Q: The target is Skt5p from Rhizophagus irregularis: MCNLGNCYRNGISVKKDYNKAFKLFKQSAEGGYSGGIMMLGYCYNNGIGTKIDKQKAFELYQNAANLGDNVAQNNLALMYEKGDGIAKDIDKAIYWYEKSAKQGYELAKNNLSNLQKKINNL

The starting minibinder is: MKVEDIKSIAKVLLELMKDNLEKKSPEALEEFKEAIDNYEGDSSEELAQLLEDFKENKLEAKGLLDDDDRNHFEQMMSFIRKQIEIENN

A model of the two together, with the target as the first chain:
């Protein structure tokens, strides 16, 4: 169990680390790096240094995915598959998983395979 | 990419995995925190490798990562490695 003083100190430390990470990703995005744009979207998706905003996460992932970032392409596909902050769209999920997988992103290959198995079992 | 930046990202990663690791192995959670805090070198490549080695040898090999934690780890490490690669070019 966490005593009250330790919880408050740990929460302040976590908030500082979240804010530093958010600033670092934002600076990378402002430098034009698609990985930074993707990670900024990840921050909005998970509430890292900001409030959760799934629509903003979607827009940032879409931007980074169109720039060719394979992690962003996978994350965008996940949002379409789950209907997370946007309308569910399995065809678009497959499209973006395939683009990410063709770039060698192993997680996208696994996600595509799992999604295709789910479709086949329906 | 500076060592302190990698430590900040790694601490965020620790917090994202905290609920799962605290349930499965509070010892692994503490070991991860200590690995980050006790690194005193100045090599970004060395720290990135330390985090990946910890993931493989202390977390994955012990079955402690669920899919969400694995995803968090891979996304953060992908960014770190790409940034180091950019700065080396």
């Amino acid at each position: 169990m966490c005593n009250l003083g330790n919880c408050y100190r740990n929460g302040i430390s976590v908030k500082k680390d979240y804010n530093k990470a958010f600033k670092l990703f934002k600076q990378s995005a402002e430098g034009g790096y698609s990985g930074g744009i993707m990670m900024l979207g990840y921050c909005y998706n998970n509430g890292i240094g900001t409030k959760i905003d799934k629509q903003k996460a979607f827009e940032l992932y879409q931007n980074a995915a169109n720039l060719g970032d394979n992690v962003a392409q996978n994350n965008l596909a996940l949002m379409y598959e789950k209907g997370d902050g946007i309308a569910k769209d399995i065809d678009k999920a497959i499209y973006w998983y395939e683009k990410s997988a063709k770039q060698g992103y192993e997680l996208a290959k696994n996600n595509l395979s799992n999604l295709q198995k789910k479709i086949n079992n329906l | 990419m500076k060592v302190e930046d990698i430590k900040s990202i790694a601490k965020v990663l620790l917090e994202l995995m905290k609920d799962n690791l605290e349930k499965k192995s509070p010892e692994a959670l503490e070991e991860f925190k200590e690995a980050i805090d006790n690194y005193e070198g100045d090599s970004s490549e060395e720290l990135a490798q330390l985090l990946e080695d910890f993931k493989e040898n202390k977390l994955e090999a012990k079955g402690l990562l669920d899919d969400d934690d694995r995803n968090h780890f891979e996304q953060m490490m992908s960014f770190i490695r790409k940034q180091i690669e950019i700065e080396n070019n």

A: All structures and binding effects here are computed estimates, untested by experiment.

Q: The binder's loop residue Met1 rests against the target's Leu24. With Met1Tyr, is the modelled complex more or less stable?

A: Much less stable. Tyrosine keeps that contact and hydrogen-bonds to Leu24's backbone, so the contacts don't explain the drop.

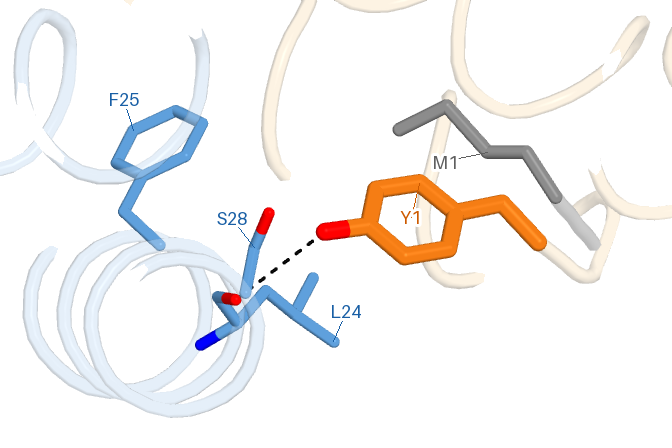
Met1Tyr beside target Leu24, Phe25 and Ser28, with the old side chain gray, the new one orange and target residues blue. Only one of the repeated predictions is pictured each time, with dashes for its possible hydrogen bonds; the text counts only contacts that most of the models share.

Q: Glu74, in binder helix 4, grazes the target's Tyr105. Up, down or flat: predicted binding after Met1Asp with Glu74Asp?

A: Down. Asp74 still grazes Tyr105, but Asp1 has no steady partner. A short, charged side chain probably suits greasy Leu24 poorly, though either change could be responsible.

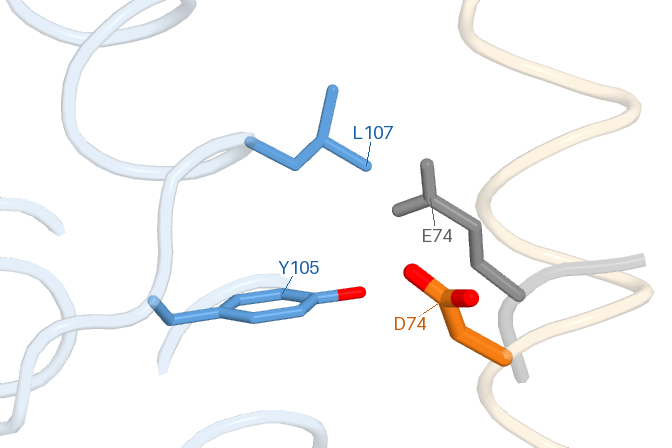
Glu74Asp near target Tyr105 and Leu107.

Q: In binder helix 1, Asp5 touches the target's Leu24, and Val12 its Asp17, Tyr18 and Ile48. Would an Asp5Glu, Val12Tyr mutant lose grip?

A: No, its predicted grip stays about the same. Glu5 keeps Leu24, while Tyr12 trades Asp17 for Ala21, suggesting room for a ring there. Neither change is kept.

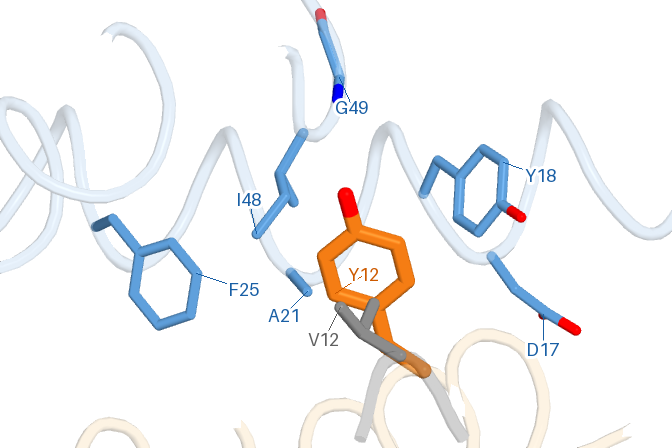
Val12Tyr among target Asp17, Tyr18, Ala21 and Ile48.

Q: Glu15, also in helix 1, lies against the target's Val14 and Tyr18. Could Glu15Asp cost the binder some grip?

A: No, the modelled grip tightens. Aspartate keeps both contacts and adds a hydrogen bond to Tyr18, probably because the shorter chain positions its oxygens better. This becomes the working design.

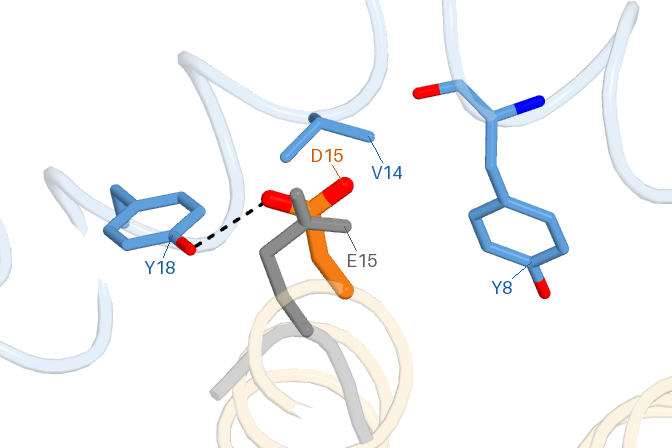
Glu15Asp beside target Val14 and Tyr18.

Q: Asp15 now bonds to the target's Tyr18, while His72, in binder helix 4, packs against and hydrogen-bonds to its Tyr42. Is an Asp15Ile, His72Thr mutant a stronger binder?

A: No, it is predicted to be weaker. Thr72 retains a bond to Tyr42, but isoleucine cannot form one with Tyr18. The salt bridge from binder Lys82 to target Asp69 also disappears. Both losses may matter, and neither change can be singled out.

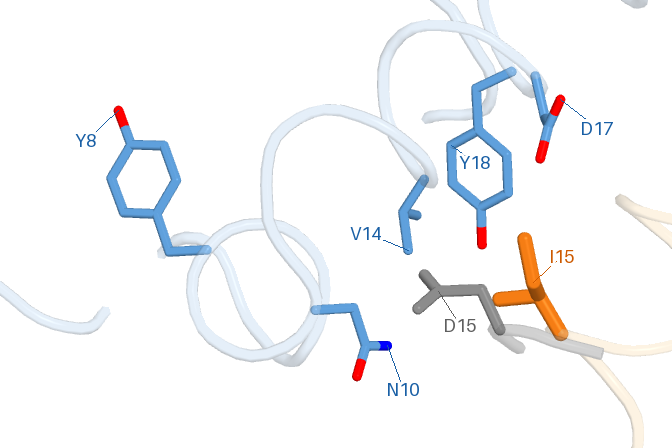
Asp15Ile beside target Val14 and Tyr18.

Q: Lys33, in binder helix 2, has no steady target contact. Does Lys33Ala make the complex more or less stable?

A: About equally stable in the model. Alanine touches the target's Leu4, apparently too little to matter, and Lys33 stays.

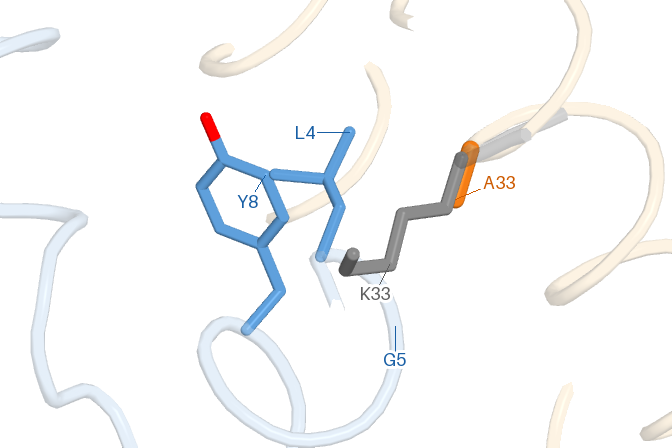
Lys33Ala near target Leu4, Gly5 and Tyr8.

Q: Lys11, in binder helix 1, leans on the target's Asp17. Where does predicted binding go after Lys11Arg with Lys33Ile?

A: It stays flat. Arg11 forms a salt bridge with Asp17, and Ile33 reaches the target's Tyr8. New contacts need not bring a gain, and the pair is dropped.

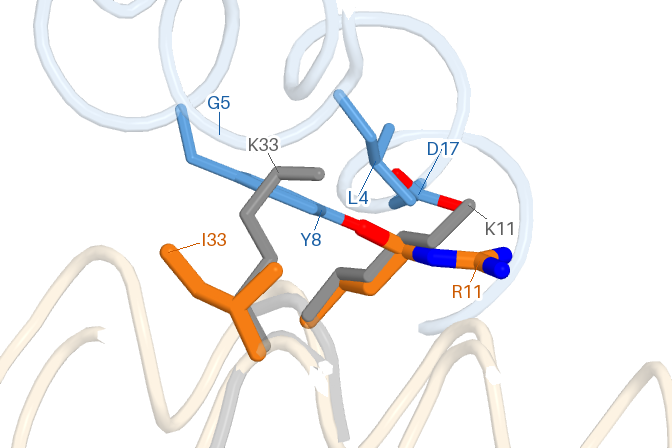
Lys11Arg and Lys33Ile with target Asp17 and Tyr8.

Q: His72 hydrogen-bonds to the target's Tyr42. Would a His72Phe mutant lose grip?

A: Yes, its predicted grip loosens. Phenylalanine packs against the target's Met39 and Tyr42, but the hydrogen bonding is gone, the binder shifts, and its Lys82 loses the bridge to target Asp69. Histidine's polar ring probably helps hold helix 4 in place.

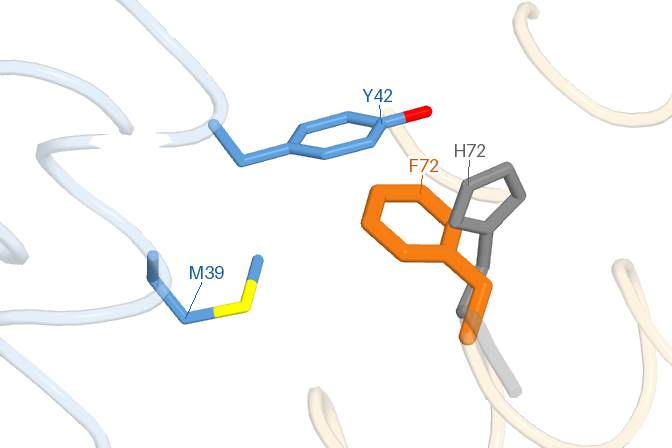
His72Phe beside target Met39 and Tyr42, with the old binder laid onto the new pose.

Q: In binder helix 1, Ile9 nestles against the target's Leu24 and Phe25, and Lys11 against its Asp17. Could Ile9Trp with Lys11His cost some grip?

A: Yes, the computed grip loosens greatly. His11 still touches Asp17, while Trp9 trades Leu24 for Ala21. Binder Asp5 and Ser8 lose the target's Lys20, and Asp5 loses Leu24 too. Tryptophan's bulk may pry this end of the helix away, though histidine could contribute.

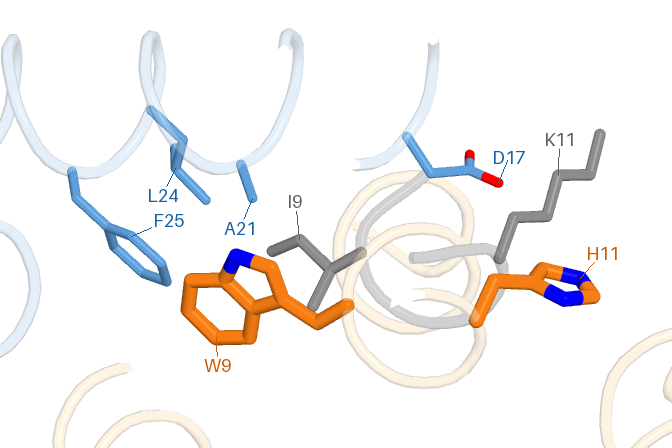
Ile9Trp and Lys11His with target Asp17, Ala21, Leu24 and Phe25.

Q: On that helix, Ser8 hydrogen-bonds to the target's Asp17 and touches its Lys20, while Leu14 has no steady partner. Does Ser8Thr with Leu14Lys give a stronger binder?

A: Yes, it is predicted to be stronger, and both changes enter the working design. Thr8 gives up the hydrogen bond but packs against Asp17, Lys20 and Ala21, and binder Asp5 loses its salt bridge to Lys20. Lys14 stays clear of the target. Threonine's extra methyl may fill a gap, but the credit cannot be divided.

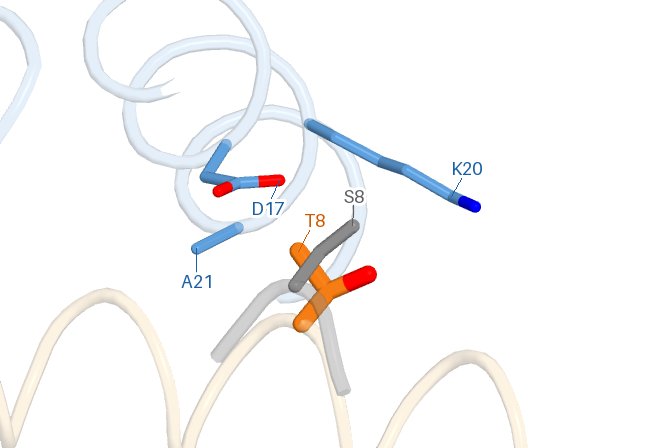
Ser8Thr among target Asp17, Lys20 and Ala21.

Q: Lys11 still touches the target's Asp17. With Lys11Arg alone, is the complex more or less stable?

A: About equally stable, as modelled. Arginine touches Asp17, this time without a salt bridge. Either long, positive side chain seems adequate, and lysine stays.

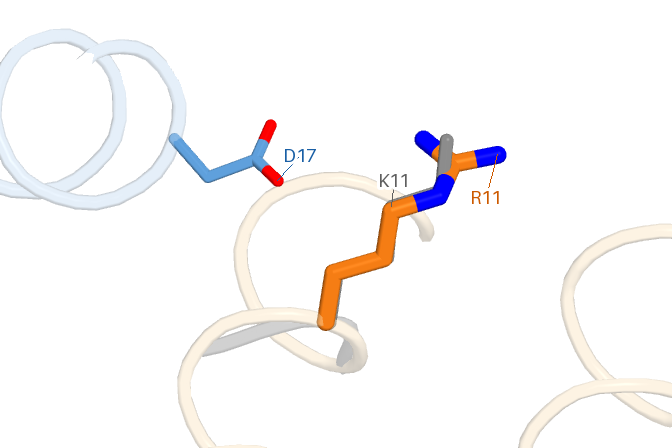
Lys11Arg beside target Asp17.

Q: Gln75, in binder helix 4, hydrogen-bonds to the target's Asn75 and touches its Met39 and Tyr42. Up, down or flat after Gln75Thr?

A: Predicted binding goes up. Threonine loses that bond but packs against the target's Met38, Met39, Tyr42 and Val71, while binder Asn71 gains hydrogen bonds to target Asn74 and Asn75. A compact, branched residue probably suits this largely nonpolar patch and leaves the polar partners to its neighbor. Thr75 joins the working design.

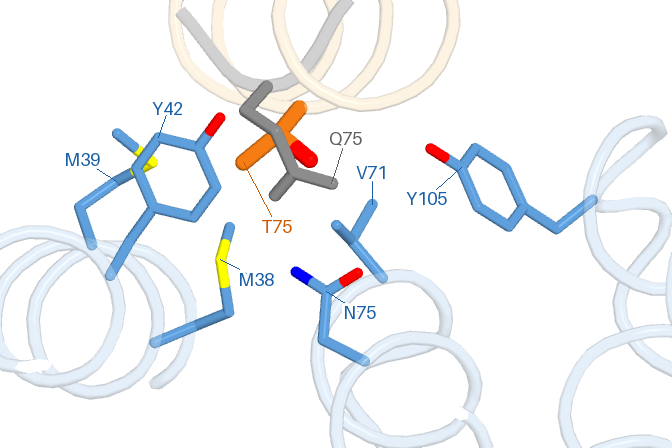
Gln75Thr among target Met38, Met39, Tyr42, Val71 and Asn75.

Q: The binder's Asp15 still bonds to the target's Tyr18. Would Asp15Asn lose grip?

A: No, the predicted grip holds about steady. Asparagine preserves the bond and the packing on target Val14 and Tyr18, suggesting that length and hydrogen bonding matter more than charge. Asp15 stays.

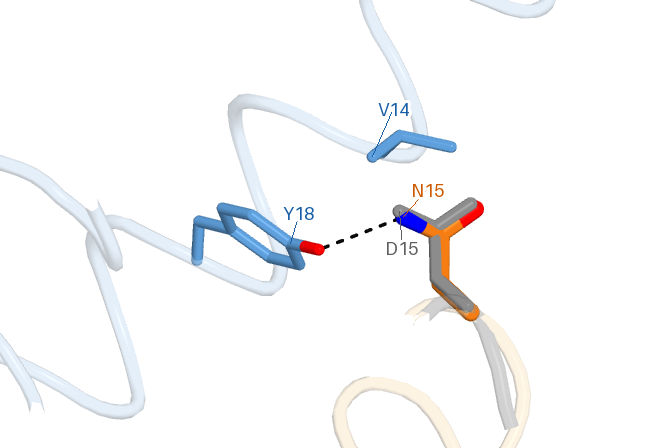
Asp15Asn beside target Val14 and Tyr18.

Q: In binder helix 4, Arg70 brushes the target's Leu107, and Glu74 now rests on its Tyr105 and Leu107. Could Arg70Met with Glu74Asp cost some grip?

A: No, the modelled grip is much as before, and neither is kept. Met70 only skims Leu107, and the shorter Asp74 skims both residues. This edge seems to contribute little, which also points to Met1Asp as the likelier cause of the earlier paired drop.

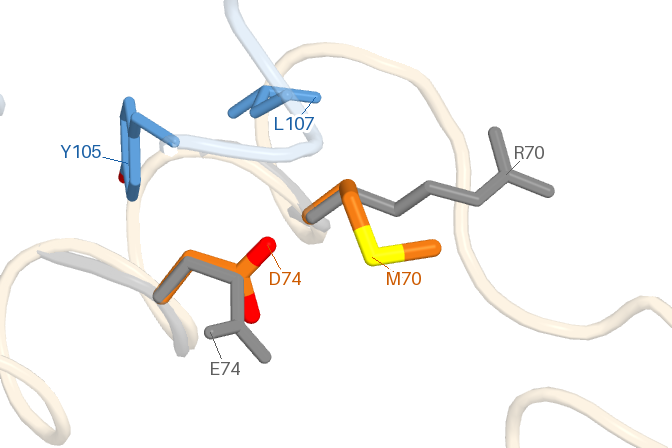
Arg70Met and Glu74Asp near target Tyr105 and Leu107.

Q: The binder's Asp5 lies against the target's Leu24. Is Asp5Ile a stronger binder?

A: No, it is predicted to bind about as well, so Asp5 stays. Isoleucine keeps the contact, and a greasier partner apparently adds little here.

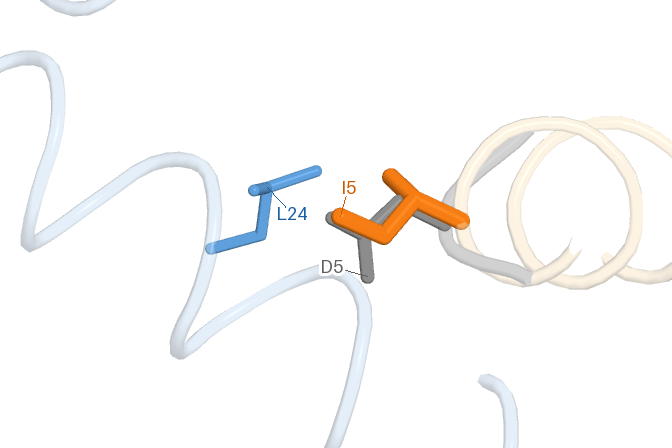
Asp5Ile beside target Leu24.

Q: Binder Ile9 touches the target's Phe25, while Lys82, in binder helix 4, forms a salt bridge with its Asp69 and a hydrogen bond with its Asn70. Do Ile9Val and Lys82Arg together make the complex more or less stable?

A: About equally stable in the prediction. Both preserve those contacts, probably because the chemistry is so similar. Neither is kept.

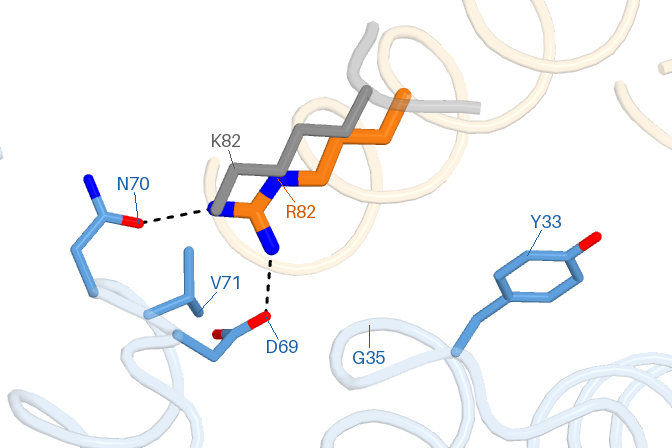
Lys82Arg near target Asp69 and Asn70.

Q: Which design comes out best overall?

A: The one carrying Ser8Thr, Leu14Lys, Glu15Asp and Gln75Thr, which is predicted to bind far better than the start, with a confidently modelled interface: MKVEDIKTIAKVLKDLMKDNLEKKSPEALEEFKEAIDNYEGDSSEELAQLLEDFKENKLEAKGLLDDDDRNHFETMMSFIRKQIEIENN

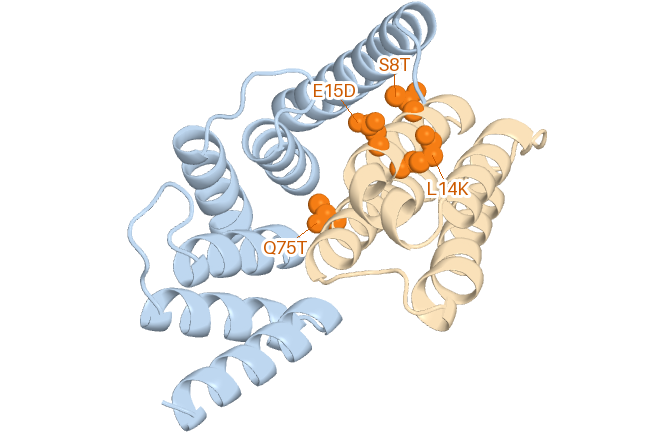
The whole final complex, with the target pale blue, the binder pale orange and side chains that differ from the start as orange spheres.

Q: What does this target want from a binder?

A: The predictions favor two helices with snug, modestly sized side chains at key spots. At the start of the binder, they prefer Met1 against the target's Leu24. Along helix 1, they favor a branched aliphatic residue at position 9 against target Phe25, and aspartate or asparagine at 15 to hydrogen-bond with target Tyr18. Thr8 by target Ala21 is favored in company with Lys14.

On helix 4, they favor His72 bonding to target Tyr42, compact Thr75 on the patch around target Met38 and Met39, and a positive residue at 82 facing target Asp69. Binder Met76, Phe79 and Ile86 add nonpolar packing, with Phe79 reaching from target Leu24 to Met39, though none of them is varied. Binder positions 5, 12, 33, 70 and 74 look tolerant.

The predictions argue against tyrosine at binder position 1 and phenylalanine at 72. Less certainly, since these come from paired changes, they also disfavor aspartate at 1, tryptophan at 9 and a nonpolar residue at 15.